Minibinder design against a response regulatory domain-containing protein

The site on this target, a response regulatory domain-containing protein from Sphingobacteriaceae, posed a mixed chemical problem: a binder had to cover aromatic and aliphatic side chains while accommodating the polar groups among them. All structures and outcomes here were computed, and none was measured in a laboratory.

Target sequence: MSKRILIVEDDYDILCILTDLLNEEGYEVAGLNHTPSITESVWQHKPDLVMLDFLLPGVNGGELCRELKNNATTQPLPVIILSGYPRFIESLGDYGCDGFIAKPFNIDAVMHMVERCLSKRPVLA

Starting minibinder, 67 residues: SITPEQATPEQIRAMFDEMAERVRGLSLAEQRVVFRELLDKYGVEVTPREFNDLFRIFGIYARQKNN

This is the structural model for those sequences.
């Protein structure tokens, strides 16, 4: 079965590049340019991993990550944060995310991060 | 001068802490003026898009510091 990835990224070109890249590697990708509720989006799309841009219109992607990690239902879900300002965001903390990718990103770095985060999911009975 | 990518965490923290002290009681418009001055003082060159993004990041930093 293919693993499912939810991406929230307001930049259309970046979203398309990530979607095409991950689809080509065999992942099923749902791409959103915004979300009024990250937990509802997770419920709807049932992803195995979430990728969030840090600077989304009207919302901080780090706070969306914290929301997922503070909810027992979504807490095990791996979350990767994307940002074009890694040095500046480093001063804010990690928001409980499982991975961080600087933009512009290296394709190999994206793939390795996704694989690493997916391999760390707990085994469920 | 340096780009945002080249700034060190120490430089960023110093600039943001100075910004937080200077913007007490200022409107957002006044805060933008101060932020431009501090970027110039610290030698951080930015595009208009980068200015707006970093100003948002400062706002996040300041809120977390006060919590």

At the start, the binder's third helix made most of the contacts, lying against target residues that included Leu55, Tyr85, Phe88 and Leu92. Its first helix met target Arg87 and Phe88. Each round applied its edits to the binder that was then the best design so far.

1. With the starting design as the baseline, A7V raised predicted affinity. In a binder loop, Ala7 had only grazed target Arg87 and Phe88, whereas valine settled against Phe88. Its two extra methyl groups probably covered more of the ring. The edit was carried forward.

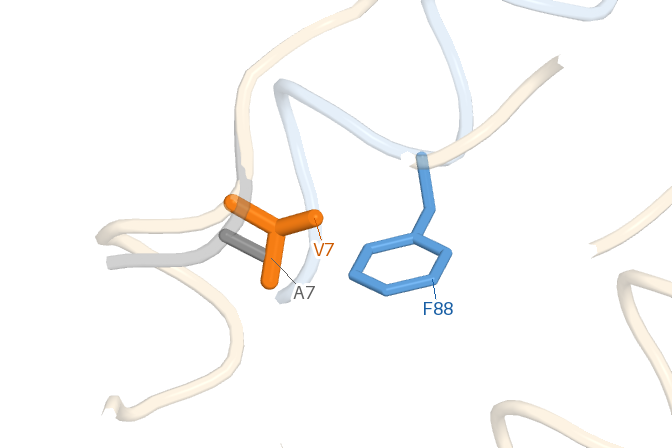
Binder edit A7V is shown with target Phe88, the old side chain in gray, the new one in orange and the target in blue. Each close-up shows one of several predicted models, with close polar atoms joined by dashes; some don't hold up in repeat predictions, and the text doesn't count them.

2. The affinity of the M19F and S27N variant was estimated to be far higher than that of the best design so far. Neither position 19, in the first helix, nor position 27, in a loop, held a steady target contact before or after. Elsewhere, binder Phe16 gained contact with target Ser91 and binder Phe58 with target Phe88, while binder Met15 left Phe88 and binder Gln64 lost its hydrogen bond to the target's Leu92 backbone. Internal repacking may have contributed, but neither edit could be credited alone. Both were kept.

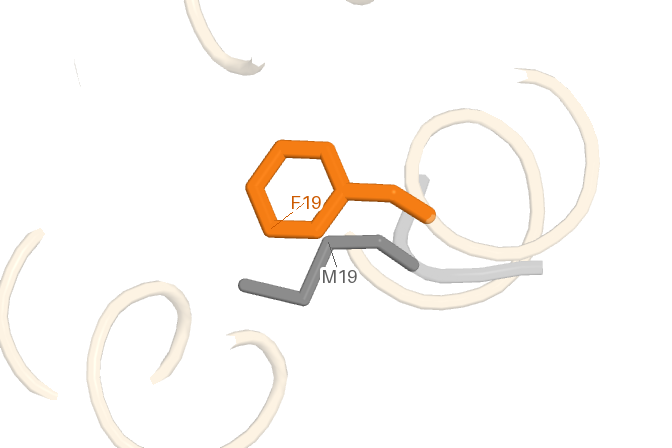
Binder edit M19F is shown, with no target residue near enough to draw.

3. For F16L, the predicted change in binding was essentially none. Phe16, in the binder's first helix, had rested on target Phe88 and Ser91, which the smaller leucine hardly reached. Binder Gln64 regained its bond to the target's Leu92 backbone, possibly compensating. Phe16 stayed.

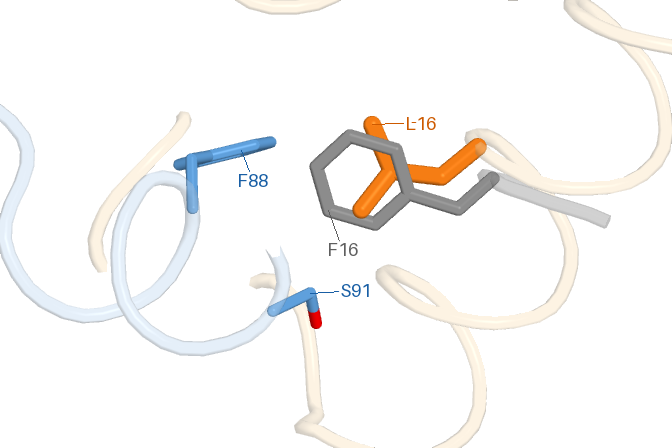
Binder edit F16L is shown with target Phe88 and Ser91.

4. Relative to the best design so far, F58M was predicted to bind worse. Phe58, in the binder's third helix, had leaned on target Phe88, but methionine found no lasting partner. A flexible chain was probably a poor substitute for contact between two rings, and the edit was dropped.

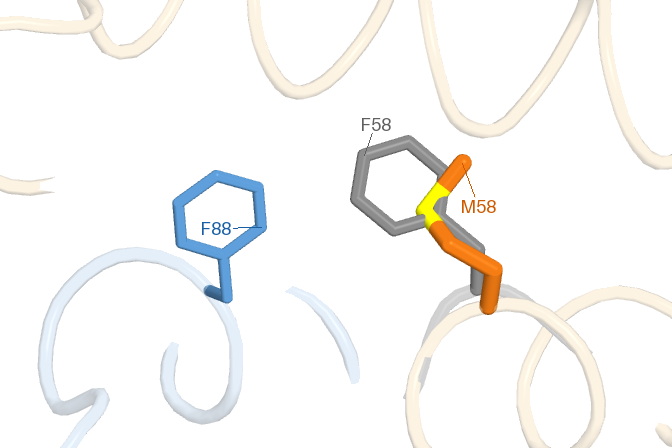
Binder edit F58M is shown with target Phe88.

5. Against the same baseline, R49I with L54S sharply lowered predicted affinity. In the binder's third helix, Arg49 had brushed target Tyr85, and Leu54 had nestled against target Tyr85 and Phe88. The variant could not be placed reliably, so its contacts were unknown. Replacing leucine with a small polar group beside two rings was a plausible but unisolated cause. Neither edit was kept.

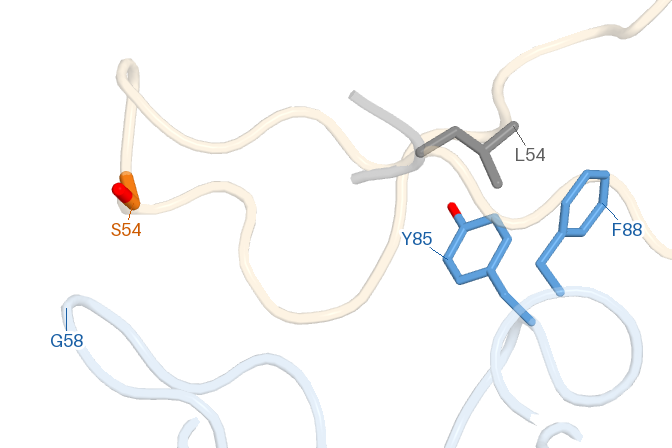
Binder edit L54S is shown with target Gly58, Tyr85 and Phe88, the variant overlaid on the earlier design's pose.

6. The P4K and R56I variant's affinity was estimated to be lower than that of the best design so far. In the binder's opening loop, Pro4 had skimmed target Phe88, and lysine made a backbone hydrogen bond to target Arg87. In the third helix, Arg56 had lain against target Leu55 and hydrogen-bonded to the target's Leu56 backbone. Isoleucine, with no side-chain donor, lost that bond and most of the packing, which probably outweighed the gain. Both edits were dropped.

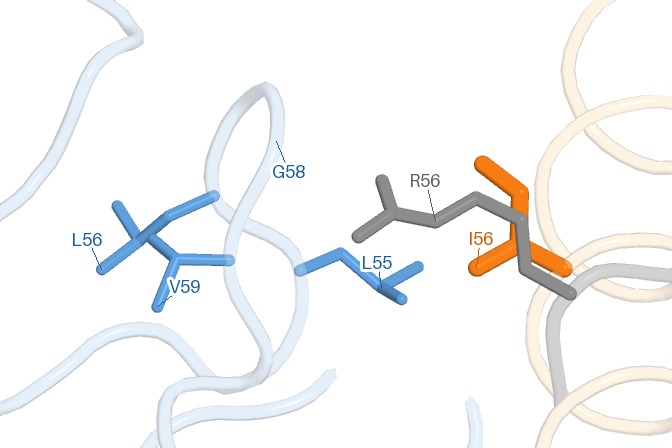
Binder edit R56I is shown with target Leu55, Leu56, Gly58 and Val59.

7. For V7A with F16M, the computed change in binding was negligible. Binder Ala7 kept the backbone hydrogen bond that Val7 now made to target Arg87, and binder Met16 still met target Ser91, but both positions lost their packing with target Phe88. New contacts from binder Tyr61 to Ser91 and binder Gln64 to the target's Leu92 backbone may have offset this. The pair was not adopted.

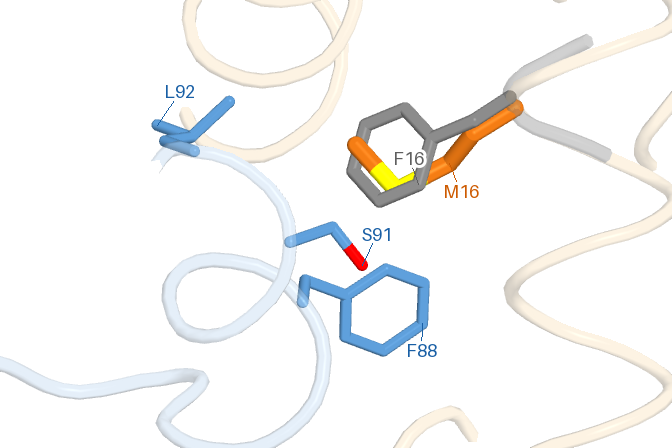
Binder edit F16M is shown with target Phe88, Ser91 and Leu92.

8. Compared with the best design so far, F16L with Y61F was expected to bind worse. Binder position 16 shifted from target Phe88 and Ser91 to target Leu92. In the third helix, Tyr61 had met only Leu92, while phenylalanine also reached target Phe54, Gly93 and Tyr95. Binder Ile12 and Ile57 gained contacts too, but binder Ile60 lost Phe54 and Leu92. Since F16L alone had been neutral, removing the hydroxyl seemed to cause an unfavorable rearrangement, at least alongside Leu16. Neither edit was kept.

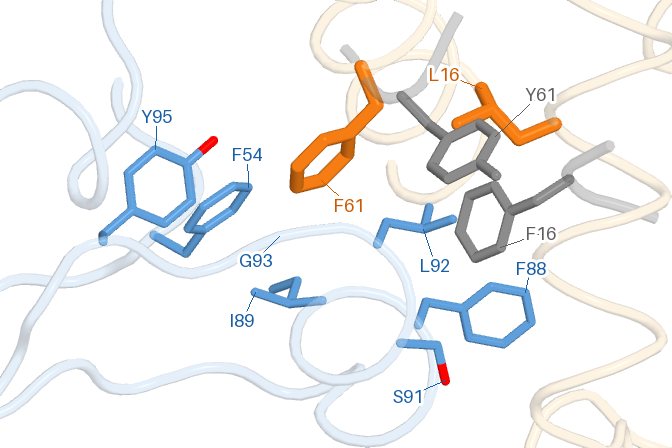
Binder edits Y61F and F16L are shown with target Phe54, Phe88, Ile89, Ser91, Leu92, Gly93 and Tyr95.

9. Together, L54F and R56P lowered predicted affinity far below the baseline. Binder Phe54 retained leucine's partners, target Tyr85 and Phe88. Binder Pro56 lost the bond to target Leu56 and scarcely reached target Leu55, which binder Asp53 also left. Proline may have distorted the third helix, and the larger ring may have fitted poorly. Both edits were discarded.

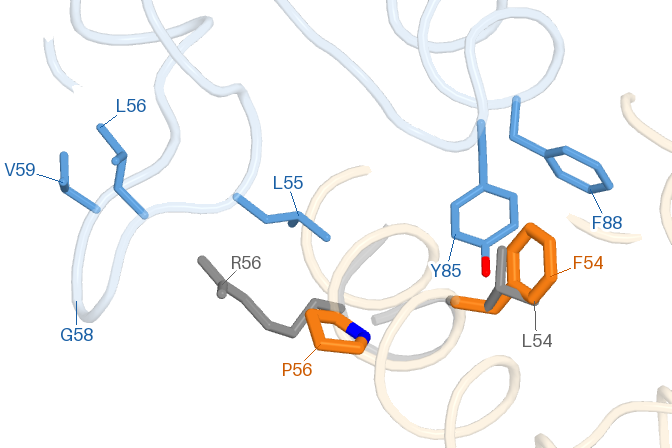
Binder edits L54F and R56P are shown with target Leu55, Leu56, Gly58, Val59, Tyr85 and Phe88.

10. The estimated affinity of the E50D and R56S variant fell below that of the best design so far. In the binder's third helix, Asp50 kept glutamate's contact with target Tyr85 and added a hydrogen bond to it. Binder Ser56 lost the bond to target Leu56 and only grazed target Leu55. Serine was probably too short to replace arginine, and the pair was dropped.

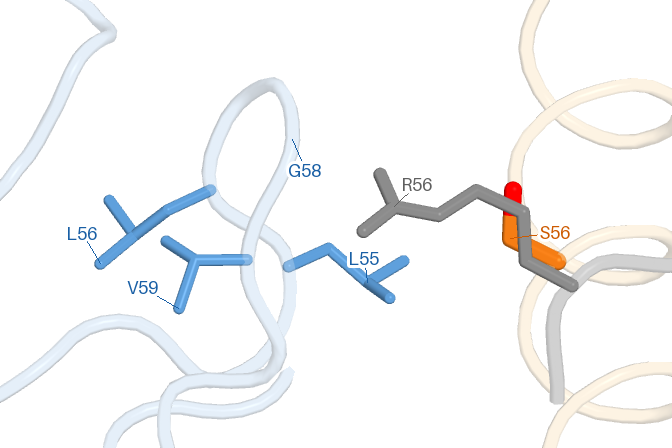
Binder edit R56S is shown with target Leu55, Leu56, Gly58 and Val59.

11. For L54W, the predicted change in binding was a large decrease. Tryptophan met target Tyr85 and Phe88 just as leucine had, so the contacts did not explain the loss. This single edit suggested that the space suited a compact side chain better than a bulky double ring. Binder Leu54 stayed.

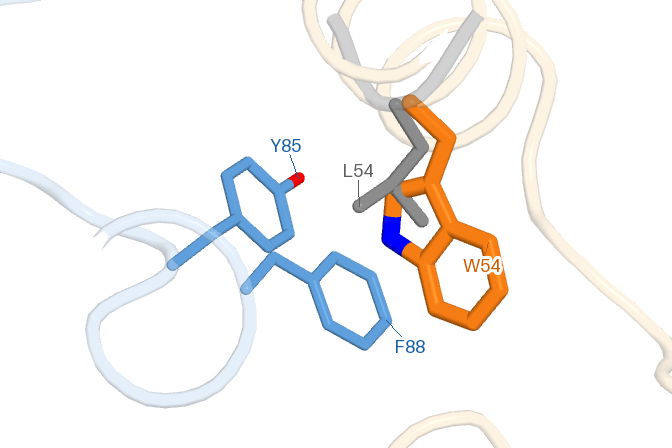
Binder edit L54W is shown with target Tyr85 and Phe88.

12. Relative to the best design so far, F16K with Q64R was predicted to bind far worse. Binder position 16 exchanged target Phe88 and Ser91 for Leu92. Near the end of the third helix, Arg64 kept glutamine's hydrogen bond to target Tyr95, lay against that residue and formed a salt bridge with target Glu63, but also approached target Arg66. Repulsion there, or lysine's charge beside a nonpolar residue, may have been responsible. Neither edit was kept.

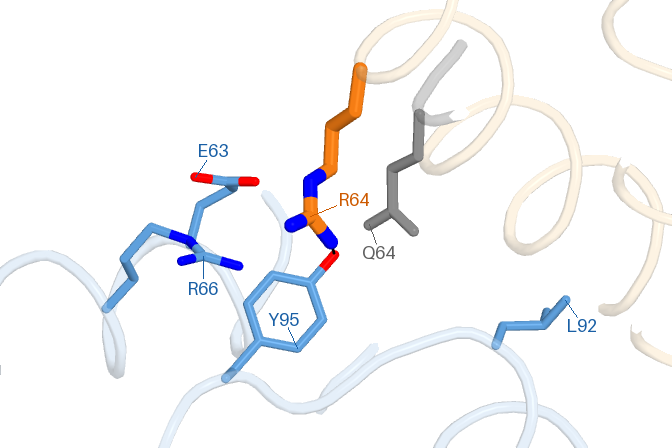
Binder edit Q64R is shown with target Glu63, Arg66, Leu92 and Tyr95.

13. With the best design so far as the baseline, I12F greatly lowered modelled affinity. At this first-helix position, both side chains lay against target Arg87 and Phe88, leaving no explanation in the contacts. The rigid ring perhaps fitted less well than the smaller, branched isoleucine, which was retained.

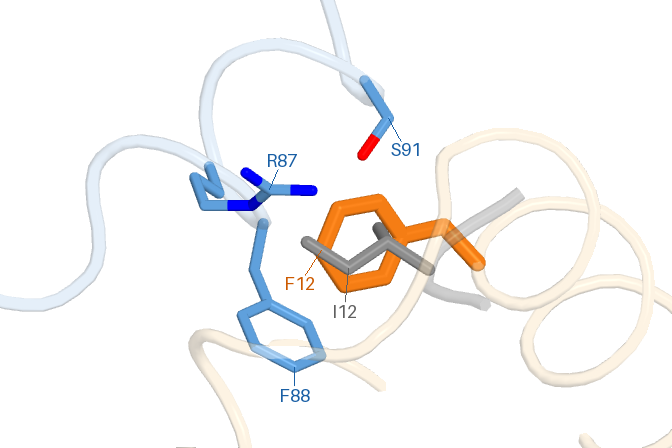
Binder edit I12F is shown with target Arg87, Phe88 and Ser91.

14. The E50K and R56P variant's affinity was estimated to be far lower than that of the best design so far. Binder position 50 still met target Tyr85 despite its reversed charge, while binder Pro56 lost both target Leu55 and Leu56. Both Pro56 variants thus fared very poorly, consistent with helix disruption, though each carried another edit. The pair was discarded.

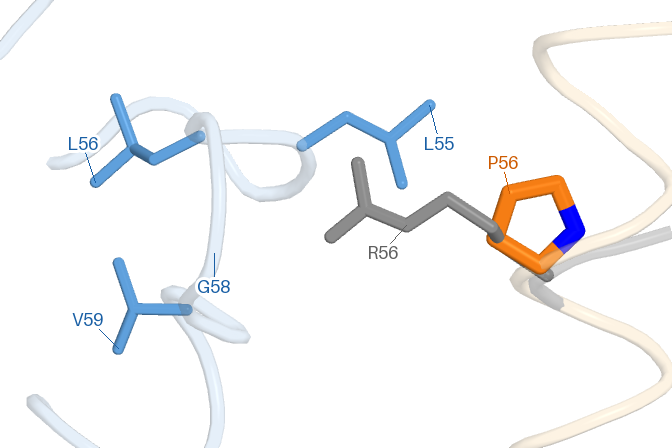
Binder edit R56P is shown with target Leu55, Leu56, Gly58 and Val59.

15. For E5D with F16E, predicted binding was about unchanged. In the binder's opening loop, Asp5 preserved Glu5's backbone hydrogen bond to target Arg87. Binder Glu16 traded packing against target Phe88 and Ser91 for a hydrogen bond to Ser91, which binder Tyr61 now touched too. A polar contact could apparently stand in for the ring, but the edits were not adopted.

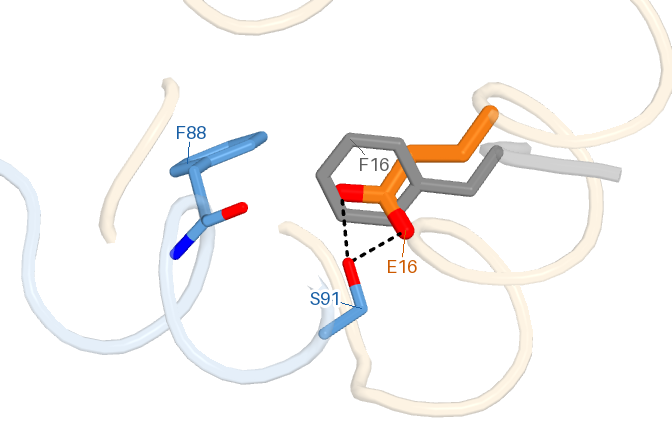
Binder edit F16E is shown with target Phe88 and Ser91.

16. Compared with the best design so far, P4M with I57M was expected to bind worse. Where binder Pro4 had skimmed target Phe88, methionine met target Tyr85 and made a backbone hydrogen bond to target Arg87. In the third helix, Met57 kept isoleucine's target partners, Leu55, Tyr85, Phe88, Ile89 and Leu92, and added Phe54. Target Leu92 gained binder Phe16 but lost binder Ile60. Methionine's flexibility may have been costly, though the contacts gave no clear cause. Neither edit was kept.

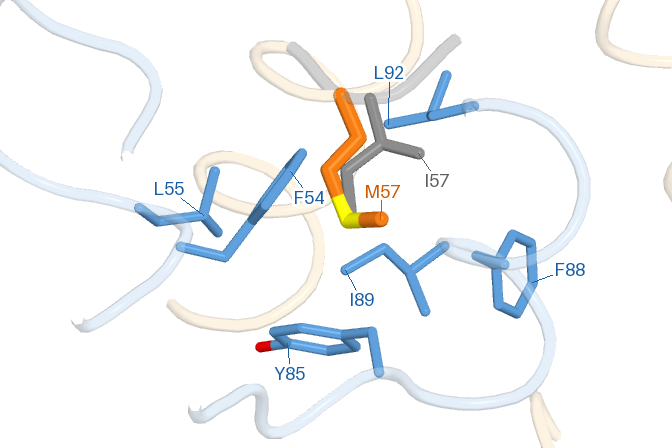
Binder edit I57M is shown with target Phe54, Leu55, Tyr85, Phe88, Ile89 and Leu92.

The best design overall came from round 2 and carried A7V, M19F and S27N. It was predicted to bind far better than the start, with a confidently modelled interface.

Final sequence: SITPEQVTPEQIRAMFDEFAERVRGLNLAEQRVVFRELLDKYGVEVTPREFNDLFRIFGIYARQKNN

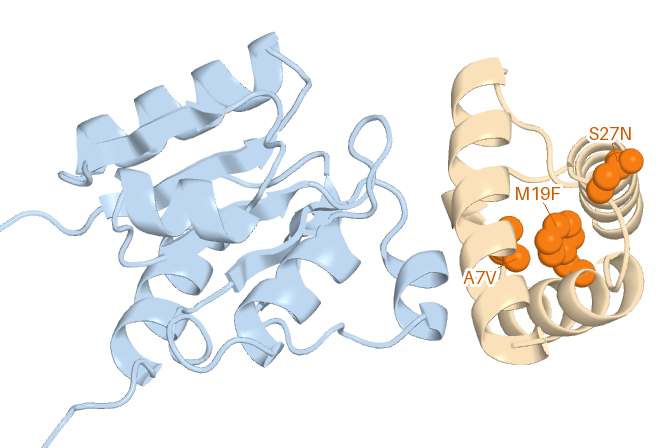
The final complex is shown with the target pale blue, the binder pale orange and side chains differing from the start as orange spheres.

The predictions favored nonpolar cover for target Phe88 from binder Val7, Ile12, Leu54, Ile57 and Phe58, with binder Ile60 and Tyr61 covering target Leu92. Around this core, hydrogen bonds ran from binder Asp53, Arg56 and Gln64 to target Tyr85, the Leu56 backbone and Tyr95 respectively, and from the binder's opening loop to target Arg87. Away from the interface, they favored binder Phe19 and Asn27 as a pair.

On the binder, the predictions preferred a ring to methionine at position 58, but aliphatic side chains to large rings at 12 and 54. Position 16 tolerated leucine and, alongside other edits, methionine or glutamate. Paired edits argued, less conclusively, against replacing Arg56, especially with proline, against serine at 54, and against adding positive charge at 16 and 64 together. Extra contacts alone were no assurance of better predicted binding.